User: I'm trying to understand a nanobody interface on an OmpR/PhoB-type domain-containing protein from Yersinia. The site is awkward: greasy and aromatic side chains sit beside histidines, with positively charged lysines and arginines along one side. A binder has to bury the first group without stranding its own polar groups, and also live next to the charge. These are the sequences.

Target: MILTKNSEVFVYLISDDIYVHISHGVMIRTYTTRRFKNYTIDTVILGTGTLMRLLTYLLEHANKDVIYYPDIMSSVWDNNGLVSSYKRLSQVIIELKSKLVEIGLPANFIQIIRGQGYRIEEKMIKPLSFRKEKCELREVCVDPTPSSYFN

Starting nanobody: QVQLVESGGGLVQAGDSLRLSCAASGRIDITDIMGWFRQALGKEREFVAVIFWVNGIPYYTDSVKGRFTISRDNAKNTVYLQMNSLKPEDTAVYYCARTSVLGVYDPSSPGDYAYWGQGTQVTVSS

Backbone model:
């Protein structure tokens, strides 16, 4: 009996108080005040297009020392039927950094690794995902594993 | 003490609507996630819907998208599940559940929820 994760991330939690709601196209930060038990909520709209895809690609690969330009352009543009270029990547990164600063992340959350790509602080990021258990040792009469099953 | 009390279940015909309520005792934390699960006879408890308390943003299992709506009333510490276009396969005991986003990894997993109501029966006849 083997239980394996087959999941997609639907929310990233950054620094325990910033929620990236991927399918809703928004980032939401919550604040608490210790003395008054009040909550303040900031919302920044990213949409569900290229800007969000870029953010989620970077968050997904935050465990890497460098997230390389070609890999980003392939995943965010080319594999989505869009034309990529370094200039387009650079323009969207500038917009993304502005949105991240707006929700309260530091200016160096996305770090430039000159000539190569970007780097993200992995320890700040917690993915929330839906997991489906599958018994991969079941008899052959069971339906095949979904295409997203693997490491 | 945290208690969750469901209400609104019943016997209805296919195509009908029902609205479930879940009242929580005590104050709900801004980091709380509240959800609905269901368990049909002879089946495991399965995820239906979840809502993030802080912002009211919902997520649904695929089989109920477009038919069910989860919502919350912050003033009443209450979560609702509006179930429209009910089908016989929606027949189940429906459970309200509560956990913290800080301690959850999979909001669709029953094992990640700390608090449960006793359930309310929904029966949809053909």
């Amino acid at each position: 009996m083997i239980l394996t994760k087959n999941s997609e991330v639907f929310v990233y939690l950054i620094s325990d108080d910033i929620y990236v709601h991927i399918s809703h196209g928004v980032m939401i930060r919550t604040y608490t005040t210790r003395r008054f038990k009040n909550y303040t909520i900031d919302t920044v709209i990213l949409g569900t297009g290229t800007l969000m895809r870029l953010l989620t690609y970077l968050l997904e690969h935050a465990n890497k020392d460098v997230i390389y330009y070609p890999d980003i352009m392939s995943s965010v543009w080319d594999n989505n039927g869009l034309v990529s270029s370094y200039k387009r990547l650079s323009q969207v990164i500038i917009e993304l950094k502005s949105k991240l600063v707006e929700i309260g992340l530091p200016a160096n959350f996305i770090q430039i690794i000159r000539g190569q790509g970007y780097r993200i602080e992995e320890k700040m990021i917690k993915p929330l995902s839906f997991r489906k258990e599958k018994c991969e040792l079941r008899e052959v009469c069971v339906d095949p594993t979904p295409s997203s099953y693997f490491n | 003490q945290v208690q969750l009390v469901e209400s609104g279940g019943g016997l209805v015909q296919a195509g009908d609507s029902l609205r479930l309520s879940c009242a929580a005792s005590g104050r709900i934390d801004i980091t709380d996630i509240m959800g609905w699960f269901r368990q049909a006879l002879g089946k495991e408890r399965e995820f239906v819907a979840v809502i993030f308390w802080v912002n009211g943003i919902p997520y649904y299992t695929d089989s109920v998208k477009g038919r069910f709506t989860i919502s919350r009333d912050n003033a009443k510490n209450t979560v609702y599940l509006q179930m429209n276009s009910l089908k016989p396969e929606d027949t189940a005991v429906y459970y309200c559940a509560r956990t913290s986003v800080l301690g959850v990894y999979d909001p669709s997993s029953p094992g990640d929820y700390a608090y449960w109501g006793q359930g309310t029966q929904v029966t949809v006849s053909s």

How does the starting design handle that?

Model: These are computer predictions, structures and rankings alike, and nothing here has been measured. Numbers simply count along each chain. In the modelled complex, CDR2 covers the greasy part. Binder F52 lies against target F10, V11, Y19, H21 and L128, while binder Y59 packs on F10, V11, H21 and H24 and hydrogen-bonds to H21. Binder I57 and V54 fill in nearby, and I30 in CDR1 reaches T30, T32 and Y39. CDR3 runs beside the target's K126 to F130 stretch, where the backbones of binder V101, L102 and V104 hydrogen-bond to K126. This design is the first baseline.

User: Start with CDR3. What does the edit Y105L do?

Model: The mutant ranks higher and becomes the baseline. Y105 packs on target K126 and pairs backbone to backbone with S129, and L105 keeps both. Elsewhere, binder Y59 gains packing on F130, while N55 loses its hydrogen bond to H21. The local contacts hardly change, so they don't explain the gain. They do suggest that the aromatic ring isn't needed here.

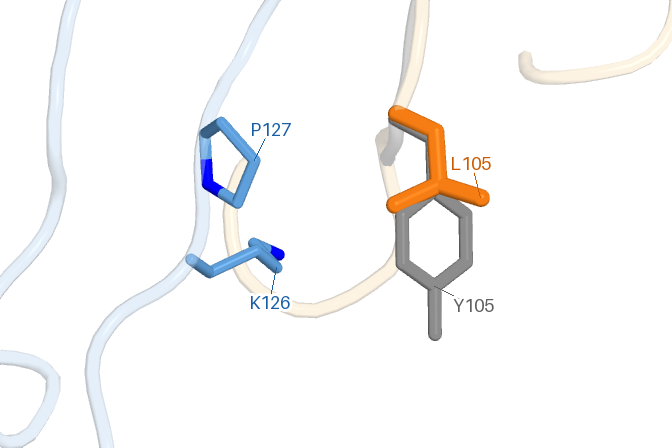
Y105L near target K126 and P127, with the old binder laid onto the new pose: old side chain gray, new one orange, target residues blue. Only one of the repeated predictions is pictured each time, with dashes for its possible hydrogen bonds; a bond that most other predictions lack is treated as absent in the text.

User: On that baseline, take D29N in CDR1, Y59N in CDR2, and G103R and L105M in CDR3, all together.

Model: That mutant ranks far lower, and the model finds no binding pose it trusts. The baseline stays. Y59 has the most to lose: it packs on target F10, V11, H21, H24 and F130 and hydrogen-bonds to H21. D29 only grazes Y39, G103 only grazes K126, and L105 holds K126 and S129. Asparagine is smaller than tyrosine and has no ring, so Y59N is a likely contributor, but four edits together can't prove it.

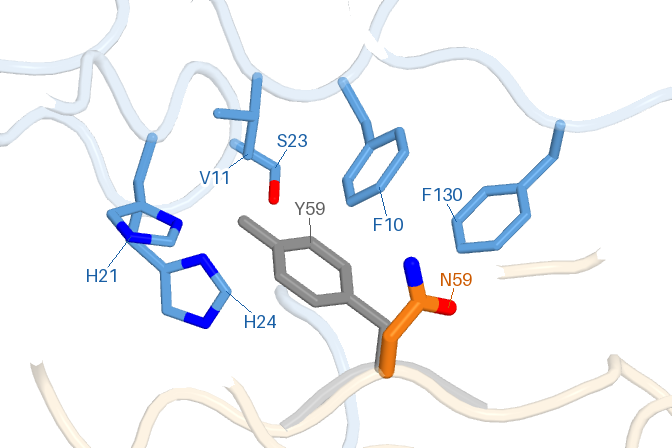
Y59N, laid onto the earlier design's pose, with target F10, V11, H21, S23, H24 and F130.

User: What about I30R in CDR1 with V101D, D106L and S108F in CDR3?

Model: It ranks far lower, again without a dependable pose, so the baseline is unchanged. Before the edits, I30 packs on target Y39, V101 packs on Y19 and makes a backbone hydrogen bond to K126, and S108 sits against F130. D106 has only light contact with S129, F130 and R131. I30R and V101D both put charge where a greasy side chain was packing, which probably hurts. The separate contributions remain unknown.

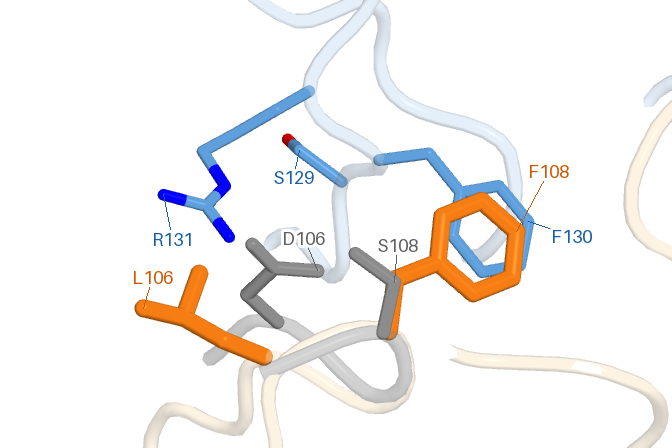
D106L and S108F, laid onto the earlier design's pose, with target S129, F130 and R131.

User: Now a single edit in CDR3, D106V.

Model: This mutant ranks far lower, and its predicted placement falls apart. The baseline holds. That is a surprisingly large drop, because D106 makes only slight contact with target S129, F130 and R131. The listed contacts don't account for it.

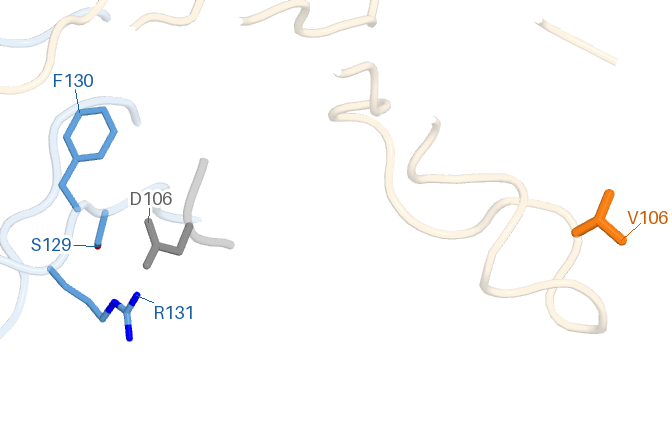
D106V, laid onto the earlier design's pose, with target S129, F130 and R131.

User: And D106V combined with D29W and T31G in CDR1 and N55G in CDR2?

Model: The combination ranks higher and becomes the new baseline, carrying all four edits on top of Y105L. Yet the edited positions gain little: W29 has no lasting contact with the target, G31 still just touches Y19, G55 has only a light hold on I28 and I41, and V106 brushes S129 and R131. The gains lie elsewhere. Binder I57 now packs on I28, V101 on L13 and P107 on L128, while V54 lets go of I41. No single edit can take the credit. D106V fares badly alone but not here, so its effect seems to depend on its surroundings.

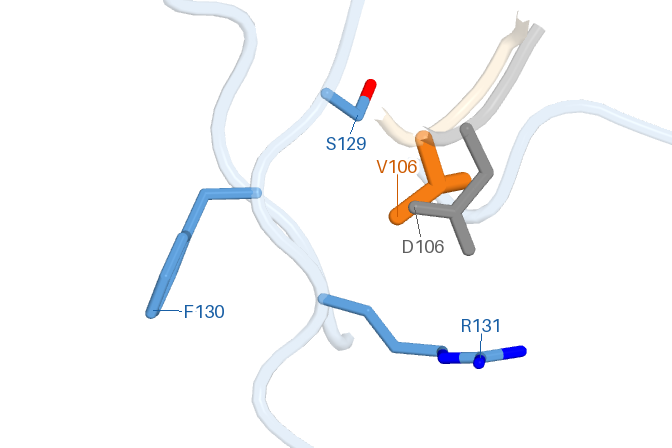
D106V in the four-edit mutant, with target S129, F130 and R131.

User: From there, try V54L, G55H and Y59G in CDR2 plus L102W in CDR3.

Model: It ranks far lower, with no credible pose, and the baseline stays put. V54 had been packing on target Y19 and T30, and L102 on D16 while its backbone hydrogen-bonds to K126. G55 made only light contact. Y59 held F10, V11, H21 and H24, plus its hydrogen bond to H21. Glycine has no side chain to replace any of that, so Y59G is a plausible cause, though not an isolated one.

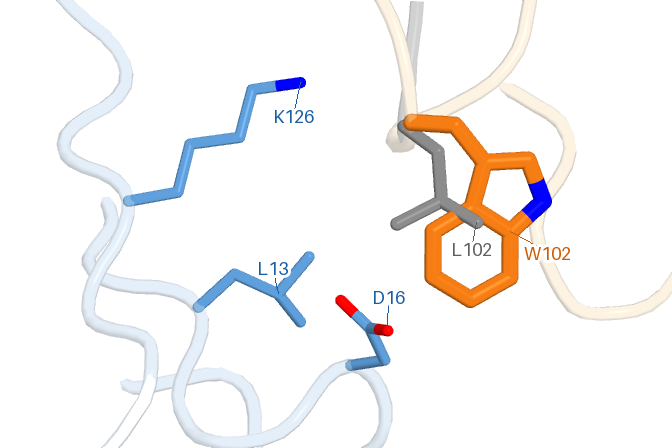
L102W, laid onto the earlier design's pose, with target L13, D16 and K126.

User: Next, G31Y in CDR1 with F52S in CDR2.

Model: The pair ranks far lower, and the model can't place the binder with confidence. The baseline is kept. G31 merely brushes target Y19, whereas F52 packs across F10, V11, Y19, H21 and L128. Serine is small and polar, a poor substitute for a phenylalanine among greasy neighbours. F52S is therefore the likelier problem, but a bulky Y31 could matter too.

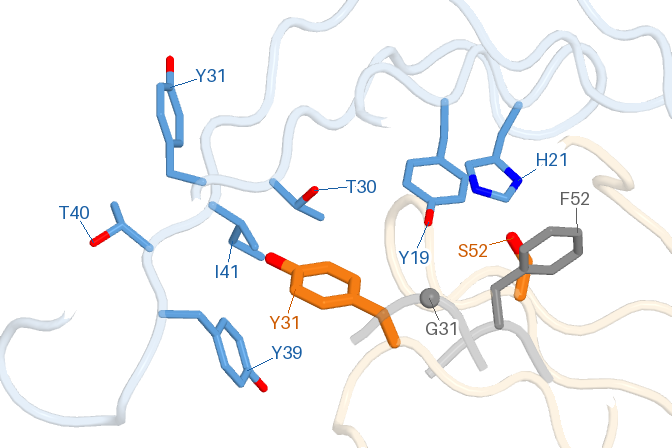
F52S and G31Y, laid onto the earlier design's pose, with target Y19, H21, T30, Y31, Y39, T40 and I41.

User: Then I57T in CDR2 with G103R, P107Y and S108F in CDR3.

Model: Far lower again, with no reliable pose and no change of baseline. I57 was packing on target H21, H24 and I28, P107 on F10 and L128, and S108 on F130, while G103 lay lightly against K126. G103R brings a positive charge up to a lysine, which is likely unfavourable. Still, the four edits can't be separated.

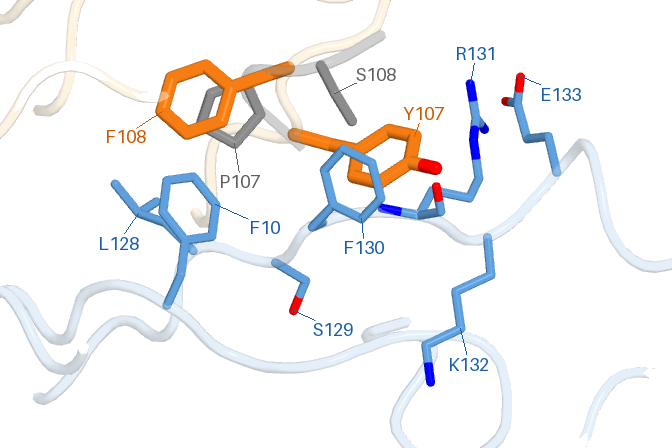
P107Y and S108F, laid onto the earlier design's pose, with target F10, L128, S129, F130, R131, K132 and E133.

User: Here is a gentler-looking set: F52V and Y59F in CDR2, L102I and S109N in CDR3.

Model: Even so, it ranks far lower and its pose can't be trusted. The baseline remains. F52 and Y59 together cover target F10, V11, Y19, H21, H24 and L128. L102 packs on D16 and hydrogen-bonds to K126 through its backbone, and S109 has no steady contact to lose. Valine is smaller than phenylalanine and has no ring, while phenylalanine lacks the hydroxyl of tyrosine. Either change could weaken CDR2, and this mutant doesn't say which one matters.

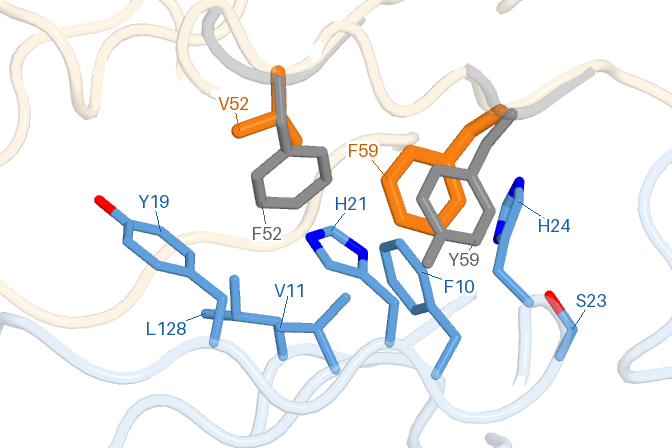
Y59F and F52V, laid onto the earlier design's pose, with target F10, V11, Y19, H21, S23, H24 and L128.

User: What if F52N is the only edit?

Model: On its own it ranks far lower, and the confident pose disappears. The baseline stands. F52 packs on target F10, V11, Y19, H21 and L128, and asparagine is smaller, polar and not aromatic. The likely reason is that this greasy cluster loses its matching partner. With nothing else altered, the predicted loss belongs to this edit.

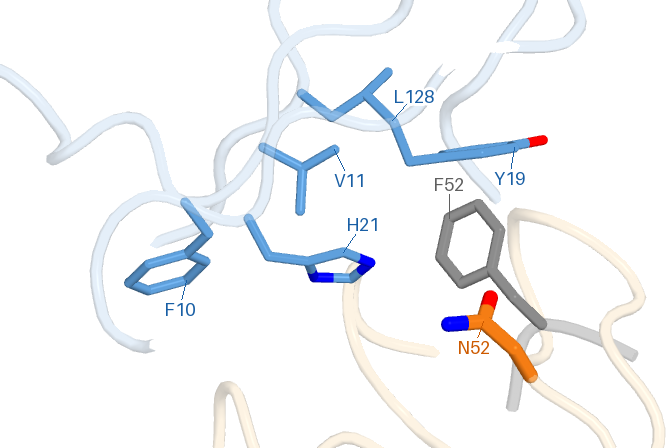
F52N with target F10, V11, Y19, H21 and L128.

User: Consider V54I in CDR2 with V106H in CDR3.

Model: This mutant ranks level with the baseline, which is therefore kept. I54 still packs on target Y19 and T30 and adds I28 and I41, as its larger side chain might allow. H106 makes a side-chain hydrogen bond to the backbone of S129 and packs on R131, where V106 had only light contact. The pose looks richer, yet the predicted ranking doesn't move, and the contacts don't show why.

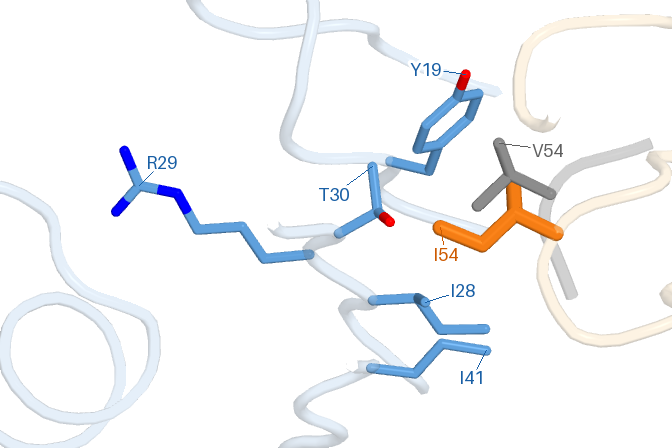
V54I with target Y19, I28, R29, T30 and I41.

User: And I30L in CDR1 with Y59F in CDR2?

Model: It ranks far lower, with no settled pose, so nothing is carried forward. I30 packs on target T30 and Y39, and leucine is similar in size and greasiness. Y59F keeps the ring but gives up the hydroxyl, so it can't supply the side-chain hydrogen bond to H21. That makes Y59F the stronger suspect, though the two edits aren't tested apart.

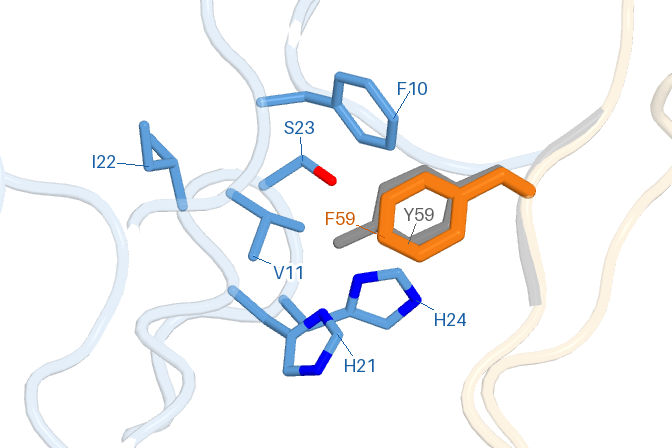
Y59F, laid onto the earlier design's pose, with target F10, V11, H21, I22, S23 and H24.

User: How about F52K in CDR2 with L105I in CDR3?

Model: Far lower, and the model commits to no pose. The baseline is untouched. L105 packs on target I2 and pairs with the S129 backbone, while F52 covers F10, V11, Y19, H21 and L128. Lysine would bring a positive charge into that greasy cluster, a probable reason for the fall. The part played by L105I is unclear.

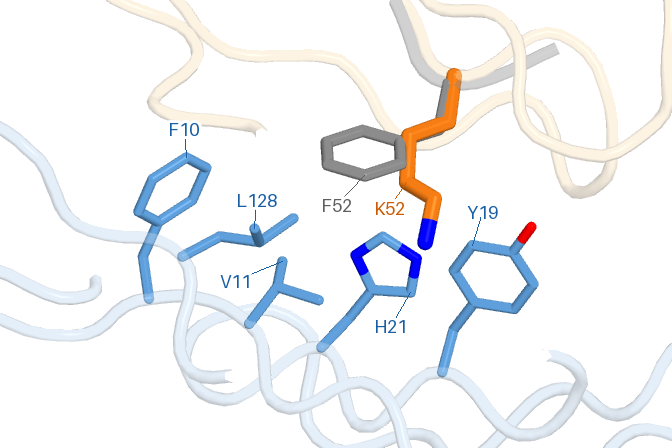
F52K, laid onto the earlier design's pose, with target F10, V11, Y19, H21 and L128.

User: Another single edit in CDR3: P107Q.

Model: It ranks lower, though the drop is less severe than a far lower rank, and the baseline stays. P107 packs on target F10 and L128, but Q107 finds no steady contact. The pose also shifts: binder F47, in the framework, leaves F130, and V101 loses both its packing on L13 and its backbone hydrogen bond to K126. A polar glutamine probably suits these greasy neighbours less well than proline.

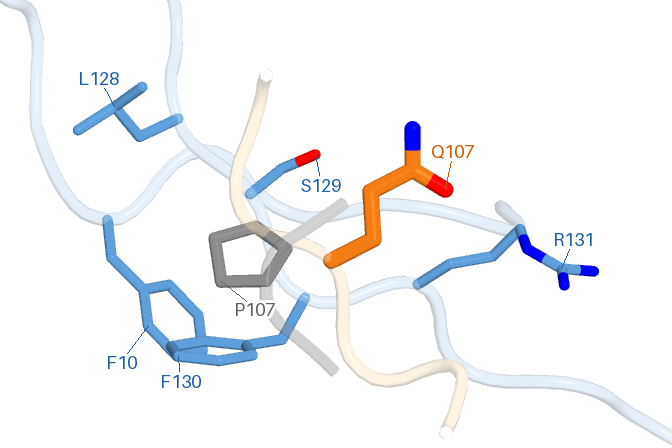
P107Q with target F10, L128, S129, F130 and R131.

User: Now I30Y in CDR1 and I57H in CDR2.

Model: The pair ranks far lower, with no pose worth relying on, and the baseline persists. I30 had been packing on target T30 and Y39, and I57 on H21, H24 and I28. Histidine is more polar than isoleucine, so I57H may cost greasy packing. The effect of I30Y can't be told apart from it.

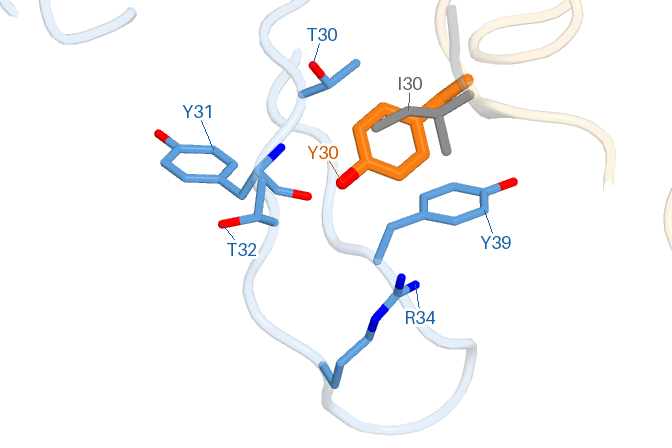
I30Y, laid onto the earlier design's pose, with target T30, Y31, T32, R34 and Y39.

User: Then I30R, I57R, L105I and V106M, spread over the three loops.

Model: It ranks far lower, and no confident pose emerges. The baseline is unchanged. I30 and I57 were packing on target T30, Y39, H21, H24 and I28, and L105 on I2 along with its backbone pairing to S129. V106 touched S129 and R131 only lightly. Two arginines replace two greasy side chains, and that added charge is the likeliest trouble, but the set doesn't isolate it.

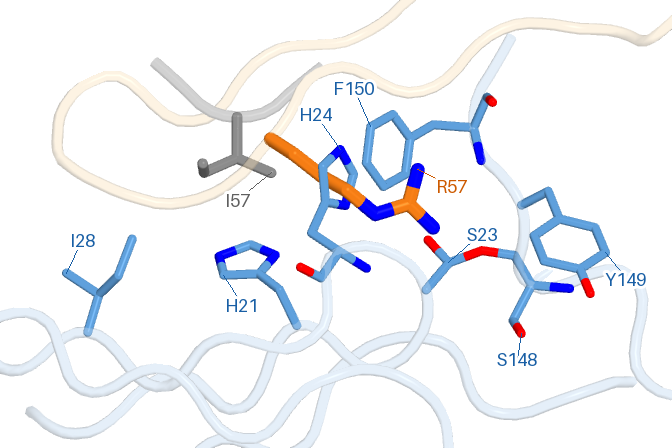
I57R, laid onto the earlier design's pose, with target H21, S23, H24, I28, S148, Y149 and F150.

User: And I30P in CDR1 with P107I in CDR3?

Model: This mutant ranks higher and becomes the baseline. P30 keeps the packing on target Y39 but loses T30. I107 stays on F10, trades L128 for F130, and pairs backbone to backbone with S129. Around them, binder D62 forms a salt bridge with R131, V106 packs on K132, and S108 exchanges its packing on F130 for a backbone pairing with it. Isoleucine is greasy, so it plausibly suits F10 and F130, but the two edits share the credit.

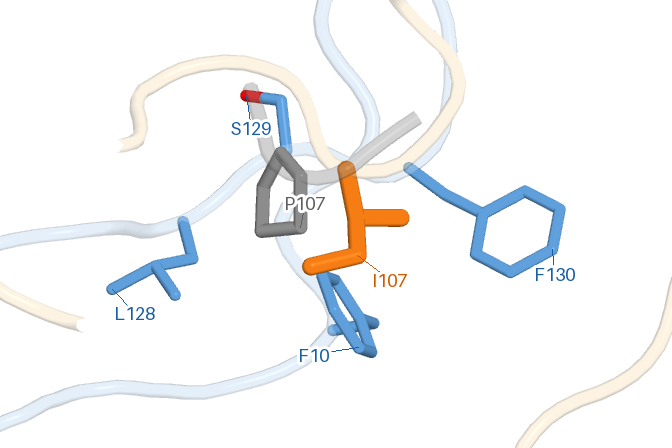
P107I with target F10, L128, S129 and F130.

User: So which design comes out best overall?

Model: That last mutant does. It carries D29W, I30P, T31G, N55G, Y105L, D106V and P107I, and it ranks far higher than the starting design, with a confident predicted interface.

Final design: QVQLVESGGGLVQAGDSLRLSCAASGRIWPGDIMGWFRQALGKEREFVAVIFWVGGIPYYTDSVKGRFTISRDNAKNTVYLQMNSLKPEDTAVYYCARTSVLGVLVISSPGDYAYWGQGTQVTVSS

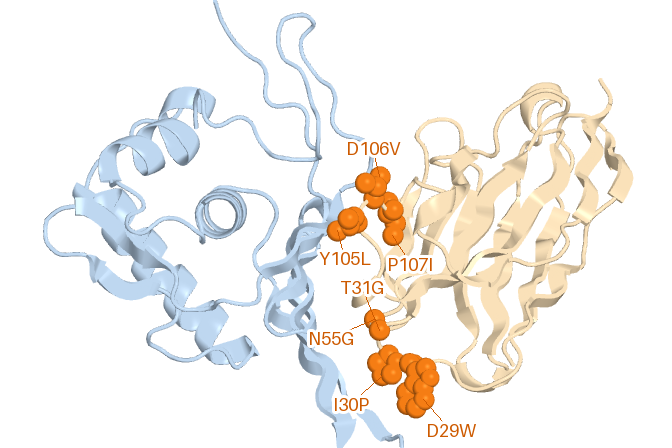
The whole final complex, target pale blue and binder pale orange, with the side chains that differ from the start as orange spheres.

User: What does this target want from a binder, then?

Model: The predictions favor a greasy, aromatic CDR2 at the centre. Position 52 carries the clearest lesson: it wants phenylalanine against target F10, V11, Y19, H21 and L128. Asparagine alone ranks far lower there, and the mutants with serine, valine or lysine do too. Position 59 seems to want tyrosine, for both its ring and its hydrogen bonding to the target histidines. Every mutant that replaces it ranks far lower, though always with other edits present. Position 57 looks best as isoleucine, since the sets with threonine, histidine or arginine all fail to hold a pose. Position 54 accepts valine, and probably isoleucine.

In CDR3, the backbones of V101, L102 and V104 hold target K126, so that stretch is best left alone. Leucine serves well at 105. Position 107 favors a greasy side chain: glutamine alone ranks lower, while isoleucine ranks higher alongside I30P. Tyrosine there appears only in a failed set, so it remains open. Position 106 depends on context, as valine fails alone yet sits in the best design. In CDR1, proline at 30 is compatible with the best design, but its own contribution is unknown.

What to avoid is mainly polar or charged side chains in the greasy centre. Arginine at 103, facing K126, and phenylalanine at 108 are also doubtful, since each appears only in mutants that rank far lower. Near target R131, a negative charge looks useful, as the predicted salt bridge from D62 suggests.